Shaping a nanobody against a RES domain protein

The target was a RES domain-containing protein from Alphaproteobacteria, possibly a single domain of it.

Target sequence: MTAASSGGITPPTVPPPPSPLSCNLHTLTKSTVIHRIHDKRFGAIDFNPGFGNTRFAPFRVGGKFVPTAYAATSLECAIYETLYHDIEPAALFKSVYWTDLAKLVYSTVEVARDIDVAKLFTADLLKWHMVRGQLIDTPKSCYPQTQLWSPAIHGSGPTVGGMVWTSNKYDEDRAMLLFGDRVAIGDLNPLSSVDIISDPTTLQLVTDLAARSGIDIIKP

The site comprised a loop, the strand following it, nearby helices and the target's C-terminal end. The binder was a 119-residue nanobody.

Starting sequence: QVKLQESGGGLVQPGGSLRLSCASSVPIPIRMDMGWYRQAPGKQRELVAGINPRRKTKYADSVKGRFTISRDDAKNTVFLQMNSLTTEDTAVYYCNAQYHELGEWNSYWGQGTQVTVSS

This is the structural model for those sequences.
């Protein structure tokens, strides 16, 4: 059996989206609860106007940034998609710092109407002749190319409100991105928000997941 | 941007001691992990010892009790004290620094220093 980990594997090429792009849709049904972990300077339903650099954001349509919001289908997934997102499996020590955790809020949000989102699951990628490694599971160096998919998905239909996929950081659950020009103020109802370090139940789960993954939480 | 320079390698008799040093050309970031790796001819590079900013350490089983890693952040230097050396410790020893910067994990290697244990 060949030990491929020692070979110089070229990062997978992210293909440009087809034009036109045809998407299979999933409905986030009214009353679905979604989970967000976000900086405490922002509210539970605030959309990011164009800051940062992620797999699918920022992006522009018609010269303007489309505001975006990431969410997950569970708290566990939200934790791995944010707090534990940058843990390198090959790192000598897997560390997360208390001072970074102290900036974070856990919010639950209720979807107030049916919202259609584009599916990016393995079966849907096959429609485009792709595998997960070409879009979802790429390293950060590929983000300039993966971000090109966001405007293509946005343009695939006038009511497409975002996208959903199996999380590459916590593959037991799903991550999603919502488009702030498609999801109106009244489409999301905040349910709860807690500072993670001040909520014993949430902090305990963060700690339990750190132990599960061999992550050290470094206090000052 | 971190540049690492190892020193202290050389020829030593079995049972002897050496102290390796690794100096960073820039101040050590407060979140930087430091390690020593070694590679003998025809073998894979292996972890020897590691130390994090809070002085938590790791050691390979083959060196535990004989080697000690330490760091002096004020001098931007990490050390490997190697005692009770055997011929099986012969290898090129590499210093390694790892940290996150701007959301990216970075790993930097020194050029290596030869340690030869021979009678």
């Amino acid at each position: 059996m060949t030990a491929a980990s020692s070979g110089g594997i070229t990062p997978p090429t992210v293909p440009p989206p087809p034009s036109p792009l045809s998407c299979n849709l999933h409905t986030l049904t009214k009353s679905t609860v979604i989970h967000r972990i976000h900086d405490k300077r922002f509210g539970a339903i605030d959309f990011n106007p164009g800051f940062g650099n992620t797999r699918f954001a920022p992006f522009r349509v018609g010269g303007k940034f489309v505001p975006t919001a990431y969410a997950a289908t569970s708290l566990e997934c939200a934790i791995y998609e944010t707090l534990y997102h940058d843990i390198e499996p090959a790192a000598l020590f897997k560390s997360v710092y208390w001072t970074d955790l102290a900036k974070l809020v856990y919010s639950t949000v209720e979807v107030a109407r049916d919202i259609d989102v584009a599916k990016l699951f393995t079966a849907d990628l096959l429609k485009w002749h792709m595998v997960r490694g070409q879009l979802i599971d790429t390293p950060k160096s590929c983000y300039p190319q993966t971000q090109l998919w966001s405007p293509a998905i946005h343009g695939s239909g006038p009511t497409v409100g975002g996208m959903v996929w199996t999380s590459n950081k916590y593959d037991e659950d799903r991550a999603m991105l919502l488009f702030g020009d498609r999801v109106a103020i009244g489409d999301l109802n905040p349910l709860s928000s807690v500072d993670i370090i001040s909520d014993p139940t949430t902090l305990q789960l963060v700690t339990d997941l750190a132990a599960r993954s061999g992550i050290d939480i470094i206090k000052p | 941007q971190v540049k690492l320079q190892e020193s202290g390698g050389g020829l030593v008799q079995p049972g002897g001691s050496l102290r390796l040093s690794c100096a960073s050309s820039v101040p050590i970031p407060i979140r930087m992990d430091m390690g020593w790796y070694r590679q003998a001819p025809g073998k894979q590079r292996e972890l020897v010892a590691g130390i994090n900013p809070r002085r938590k350490t790791k050691y390979a089983d083959s060196v535990k009790g004989r080697f000690t890693i330490s760091r002096d952040d004020a001098k931007n230097t990490v050390f490997l004290q190697m005692n009770s050396l055997t011929t099986e410790d012969t290898a090129v020893y590499y210093c390694n620094a790892q940290y996150h910067e701007l959301g990216e994990w970075n790993s930097y290697w020194g050029q290596g220093t030869q340690v030869t244990v021979s009678s």

Every structure and effect on binding described here was computed, not measured. Numbering is sequential along each chain and follows no antibody scheme. Residues are the binder's unless marked as the target's.

At the start, D33, N52, K56 and K58 surrounded target F93, while L47, K58 and Q98 engaged target L92. R31 formed a salt bridge with target D100, and CDR3 reached target D86, E88, A91 and K140. Each mutant was made from, and compared with, the best design so far, called the incumbent.

1. With K56I in CDR2, predicted binding held steady. Lysine had rested against target F93 and paired with target D216, whereas isoleucine only grazed the ring. The salt bridge therefore seemed dispensable, as exposed ion pairs often are when water competes for them. The incumbent stayed.

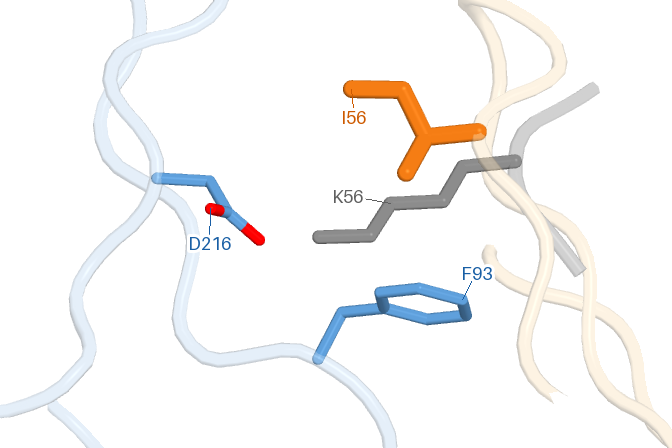
K56I near target F93 and D216, with the old side chain gray, the new one orange and target residues blue. Here and below, any dashes link polar atoms that lie close in one sampled model; the description keeps to bonds found in a majority of the models.

2. When R31V, G50P, P53D and K58R were introduced, predicted binding weakened greatly. The mutant could not be placed reliably, so its contacts were unknown. Valine could not have reproduced R31's bonds to target T99 and D100, and relocating a proline may have distorted CDR2, but no single cause was isolated.

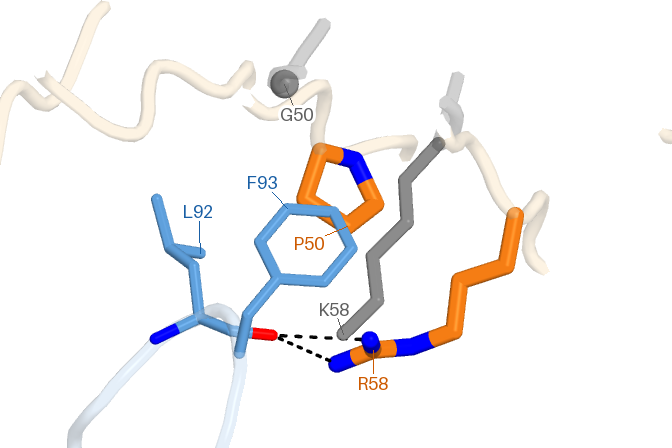
K58R and G50P beside target L92 and F93.

3. The mutant carrying R31Y, D33R, G35D and I51G was predicted to be much the weaker binder. The original CDR1 and CDR2 residues had contacted target L92, F93, Y97, T99 and D100, and no dependable complex emerged with their replacements. Putting bulkier, charged groups beside the hydrophobic target L92 and F93 was one plausible problem.

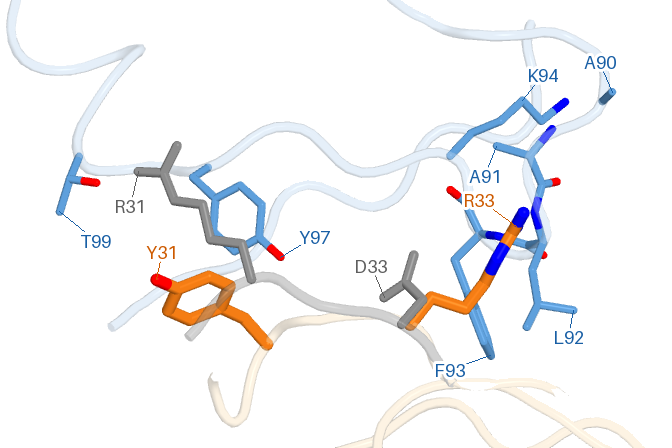
R31Y and D33R, laid onto the earlier design's pose, near target L92, F93, Y97 and T99.

4. Owing to L102I, E104R and W105F in CDR3, the modelled complex strengthened. L102 had made no lasting contact, but I102 lay against target D100 and hydrogen-bonded to it through its own backbone. R104 newly brushed target D86 and K140, and F105 kept tryptophan's contacts with target E88 and A91. Elsewhere, D33 gained a hydrogen bond to target S95, H100 gained one to the backbone of target F93, and Y37 met target L92. The interface apparently settled more closely, though no substitution could be credited alone. All three were carried forward.

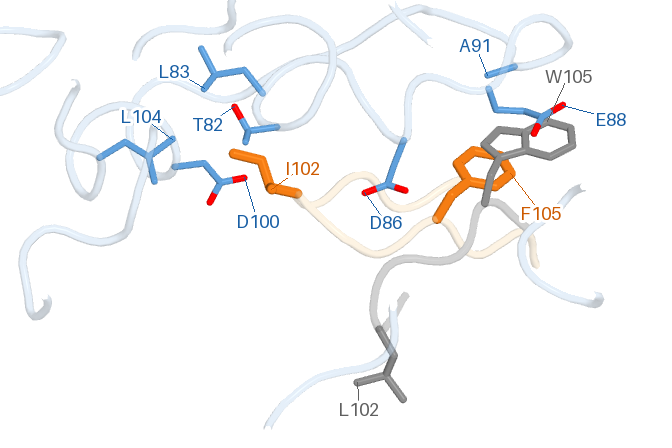
W105F and L102I among target L83, D86, E88, A91 and D100.

5. N52R in CDR2 made predicted binding weaker. Arginine kept asparagine's contact with target F93 and added a hydrogen bond to target S95 and a salt bridge to target D216. However, H100 shifted from target S95 toward target I87 and E88, and D33 and I102 lost their hydrogen bonds. These disturbances may have outweighed the local gains.

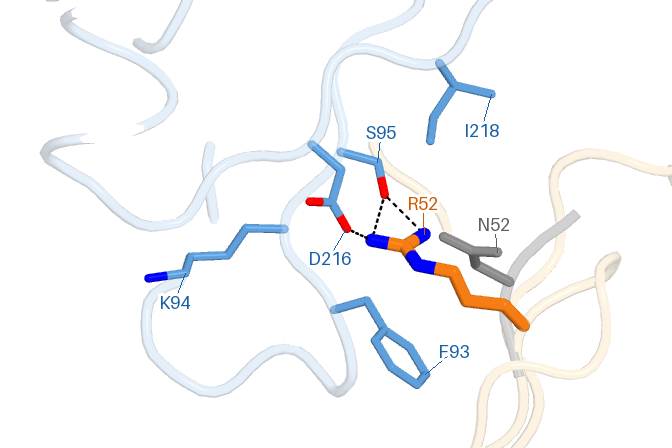
N52R with target F93, S95 and D216.

6. For H100K in CDR3, the predicted change in binding was a decrease. Lysine still bonded to the backbone of target F93 but gave up histidine's packing against target S95 and Y97, and D33 lost its bond to target S95. The slender, charged chain probably fitted this strand less well.

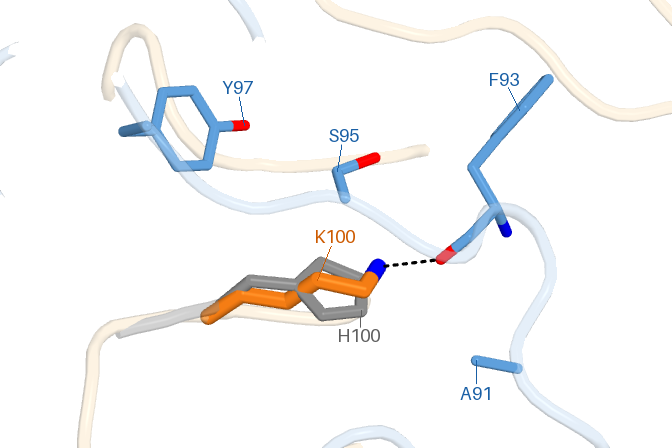
H100K beside target F93, S95 and Y97.

7. With D33N in CDR1, predicted binding weakened. Asparagine retained both the contact with target F93 and the hydrogen bond to target S95, yet Y37 left target L92 and I102 lost its bond to target D100. The negative charge may have helped position the binder, although the local contacts did not show how.

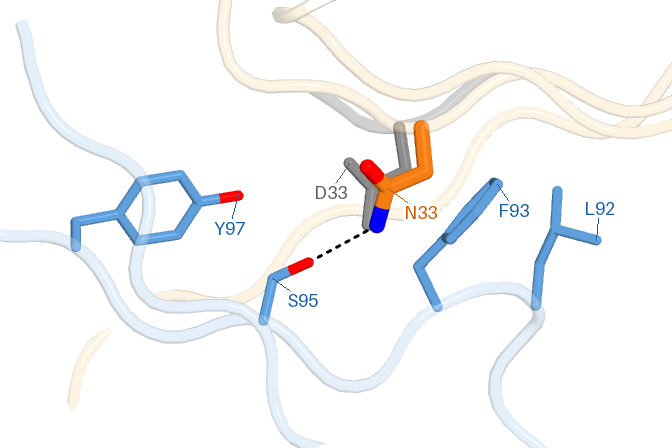
D33N near target L92, F93, S95 and Y97.

8. When N52V was introduced, predicted binding fell sharply. Valine still met target F93 and also reached target I218, while D33 gained a bond to target Y97. Against that, Y37 and K56 lost their packing on target L92 and F93, respectively. A branched, nonpolar residue may have suited CDR2 poorly, but the contacts hardly explained so large a loss.

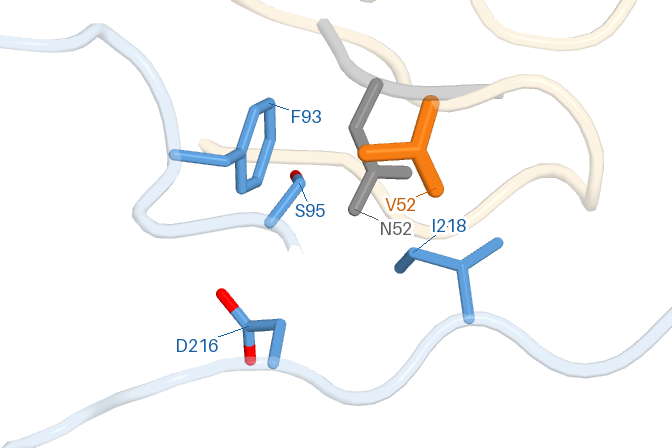
N52V with target F93, S95, D216 and I218.

9. The R31K mutant was predicted to be neither stronger nor weaker than the incumbent, which stayed. Lysine preserved this CDR1 position's packing against target Y97 and salt bridge to target D100. Only the hydrogen bond to target T99 disappeared, suggesting that it contributed little.

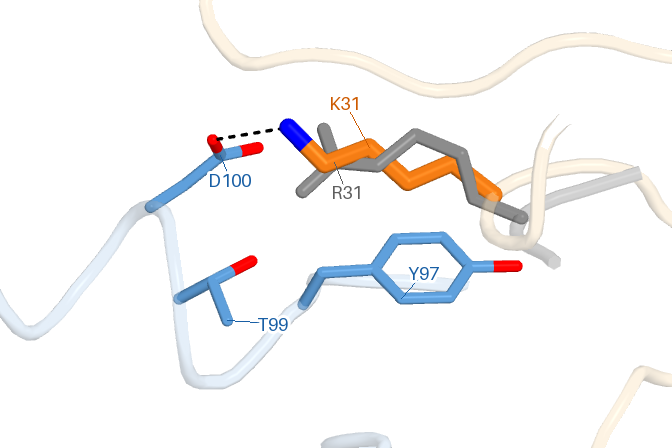
R31K beside target Y97, T99 and D100.

10. Owing to P29A in CDR1, the modelled complex strengthened. Neither residue touched the target consistently, so contacts offered no explanation. Proline restricts the backbone, and alanine may have let the loop adopt a more favorable shape. This mutant became the incumbent.

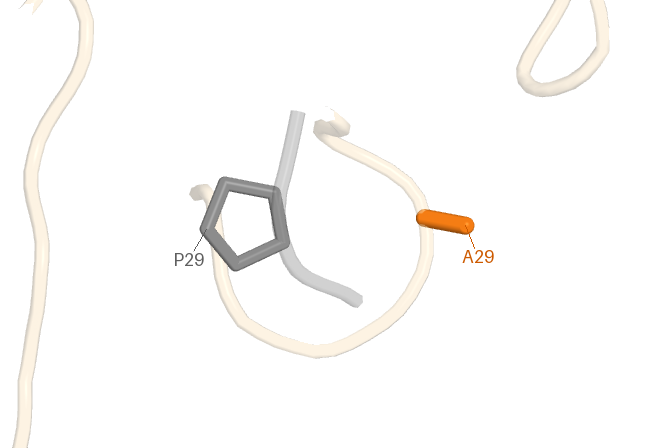
P29A, with the old binder laid onto the new pose and no target residue close enough to draw.

11. G35Y, H100W and E101N together made predicted binding far weaker, leaving no trustworthy arrangement of the complex. G35 in CDR1 had lain just within reach of target L92, H100 had fitted against target S95 and Y97, and E101 had skimmed target D100. Large aromatic rings at 35 and 100 may have overfilled the available space.

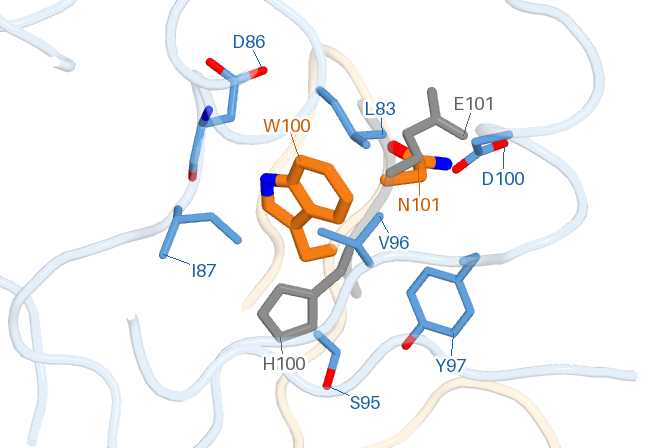
H100W and E101N near target D86, S95, Y97 and D100.

12. For I30Y, N52R, H100Q and N106D, the predicted change in binding was an increase. R52 again bonded to target S95 and D216. Q100 kept histidine's hydrogen bond to the backbone of target F93 and added one to the backbone of target S95, while I102 gained contact with target V96. Y30 lost isoleucine's faint touch on target Y97, and position 106 remained out of contact. The gain came despite some lost contacts, including D33's bond to target S95, and despite E101 approaching the like-charged target D100. Since N52R alone had been unfavorable, its effect seemed to depend on context, perhaps on Q100. All four substitutions were carried forward.

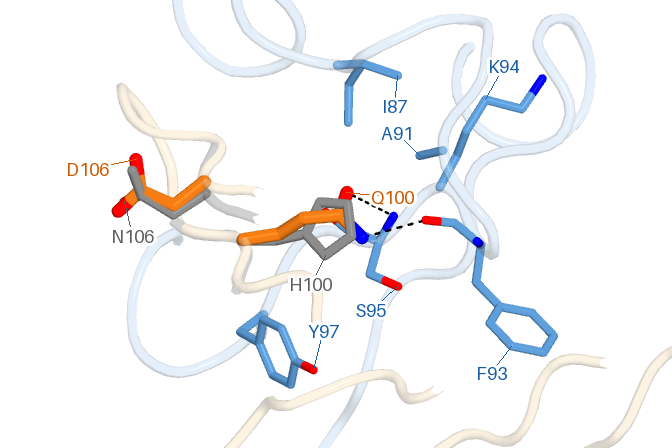
H100Q and N106D with target F93, K94, S95 and Y97.

13. With R31K, G35S and R52Q, predicted binding weakened greatly. Q52 kept arginine's packing but exchanged the salt bridge to target D216 for a hydrogen bond. S35, like glycine, only grazed target L92, yet Y37 and Q98 stopped packing against that leucine. K31 behaved as in its earlier, neutral test, so suspicion fell on the lost charge at 52 or crowding at 35.

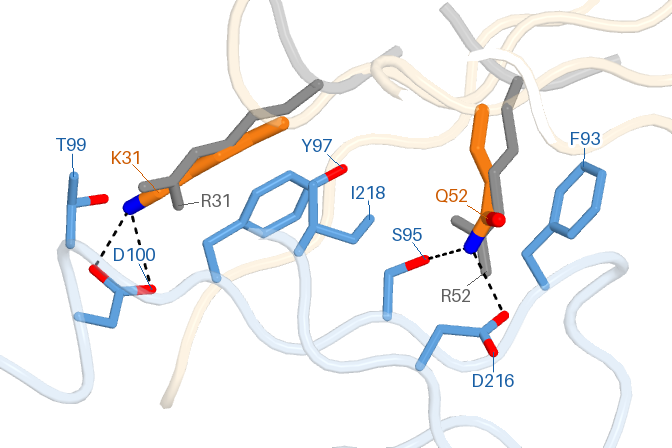
R52Q and R31K near target F93, S95, Y97, D100 and D216.

14. When D33L, K56S and Q100S were introduced, predicted binding dropped steeply, and no reliable binding geometry was found. D33 and K56 had flanked target F93, and Q100 had bonded to the target's backbone. Leucine removed a charge at 33, and serine may have been too short at 100, but these effects could not be separated.

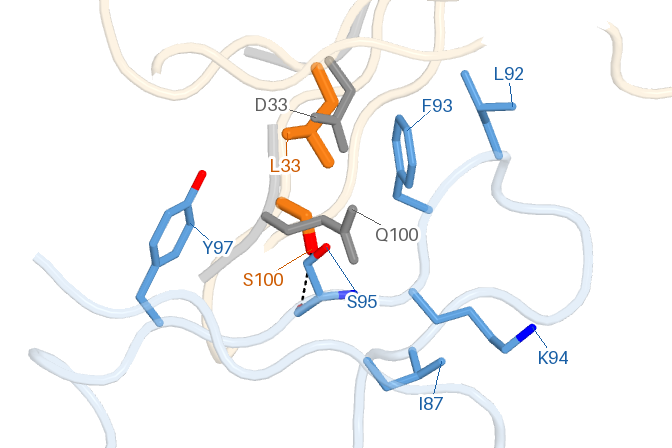
Q100S and D33L beside target L92, F93, S95 and Y97.

15. The F105Y mutant was predicted to bind about as well as the incumbent and did not replace it. Tyrosine lay against target E88 and A91, as phenylalanine and tryptophan had. An aromatic ring seemed sufficient at this CDR3 position, with the hydroxyl adding nothing evident.

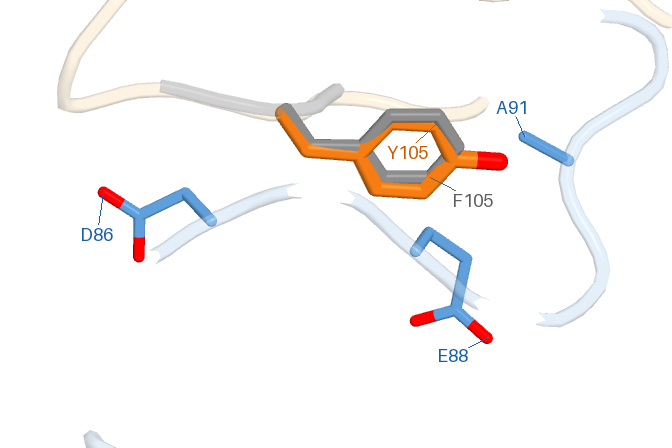
F105Y with target D86, E88 and A91.

16. After R54G in CDR2, the modelled complex remained about as strong as before. Arginine had hydrogen-bonded to the backbone of target K219, whereas glycine made no persistent contact. That bond, near the target's chain end, was apparently worth little. The incumbent kept R54.

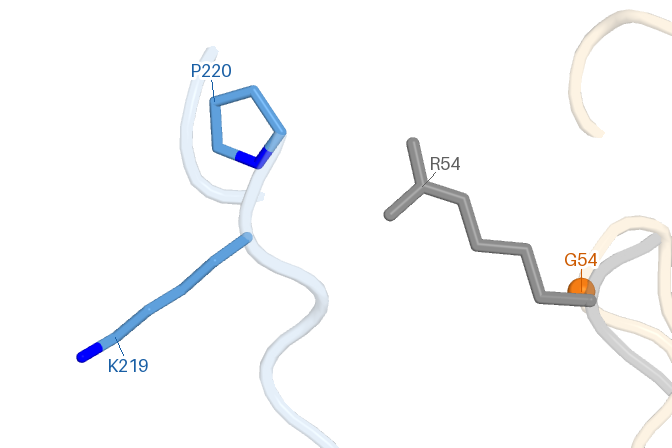
R54G near target K219 and P220.

17. R31K, Q100N and G103N made predicted binding much weaker. K31 kept the salt bridge to target D100, and the backbone of N103 still bonded to target D86 and K140. N100, one methylene shorter than glutamine, lost the bonds to the backbone of target F93 and S95, and I102 lost its bond to target D100. Insufficient reach at 100 was the likeliest cause, though it was not tested alone.

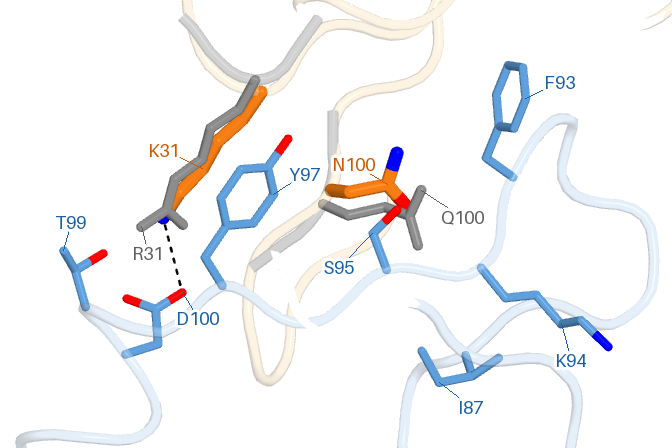
Q100N and R31K among target F93, S95, Y97 and D100.

18. For I51W in CDR2, the predicted change in binding was a large decrease. Both residues scarcely touched target F93. R54 lost its bond to target K219, but R54G had suggested that this bond was expendable, so contacts did not explain the result. This isoleucine usually points into a nanobody's core, where tryptophan may have disturbed the loop's support.

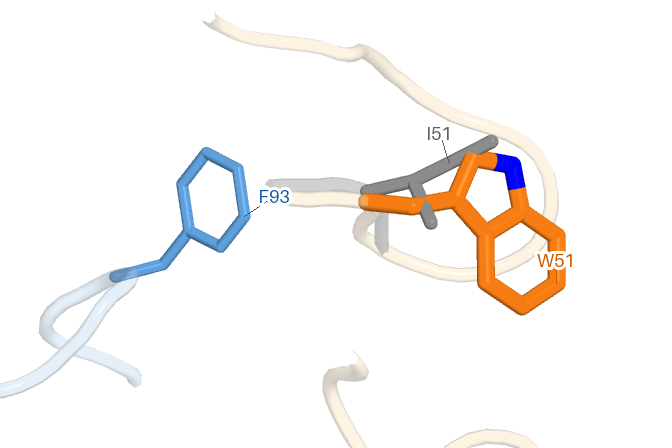
I51W beside target F93.

The best design was mutant 12, predicted to bind far better than the start and modelled with a confident interface. It carried P29A, I30Y, N52R, H100Q, L102I, E104R, W105F and N106D.

Final sequence: QVKLQESGGGLVQPGGSLRLSCASSVPIAYRMDMGWYRQAPGKQRELVAGIRPRRKTKYADSVKGRFTISRDDAKNTVFLQMNSLTTEDTAVYYCNAQYQEIGRFDSYWGQGTQVTVSS

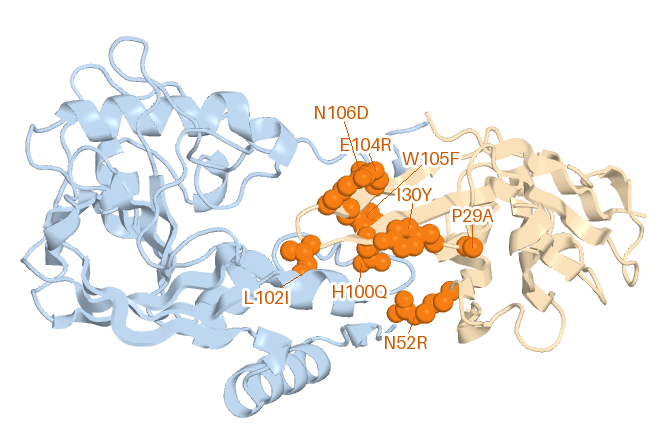
The whole final complex, with the target pale blue, the binder pale orange and side chains that differ from the start as orange spheres.

The predictions favored a binder that enclosed the target's hydrophobic loop residues and hydrogen-bonded to the adjacent backbone. Y37 and Q98 covered target L92, while D33, R52, K56 and K58 surrounded target F93. Aspartate was preferred at 33. Position 100 did best with a polar side chain able both to reach the target's backbone and to pack against target S95, and arginine at 52, facing target D216, was favored only in the combination that included Q100. The preferred arrangement also had a positive residue at 31 facing target D100, isoleucine at 102, backbone bonds from G103, an aromatic ring at 105 and alanine in place of proline at 29.

Positions 54 and 56 each tolerated losing their charge. The predictions disfavored valine at 52, tryptophan at 51 and lysine at 100, as well as every combination that enlarged G35 or put a short side chain at 100.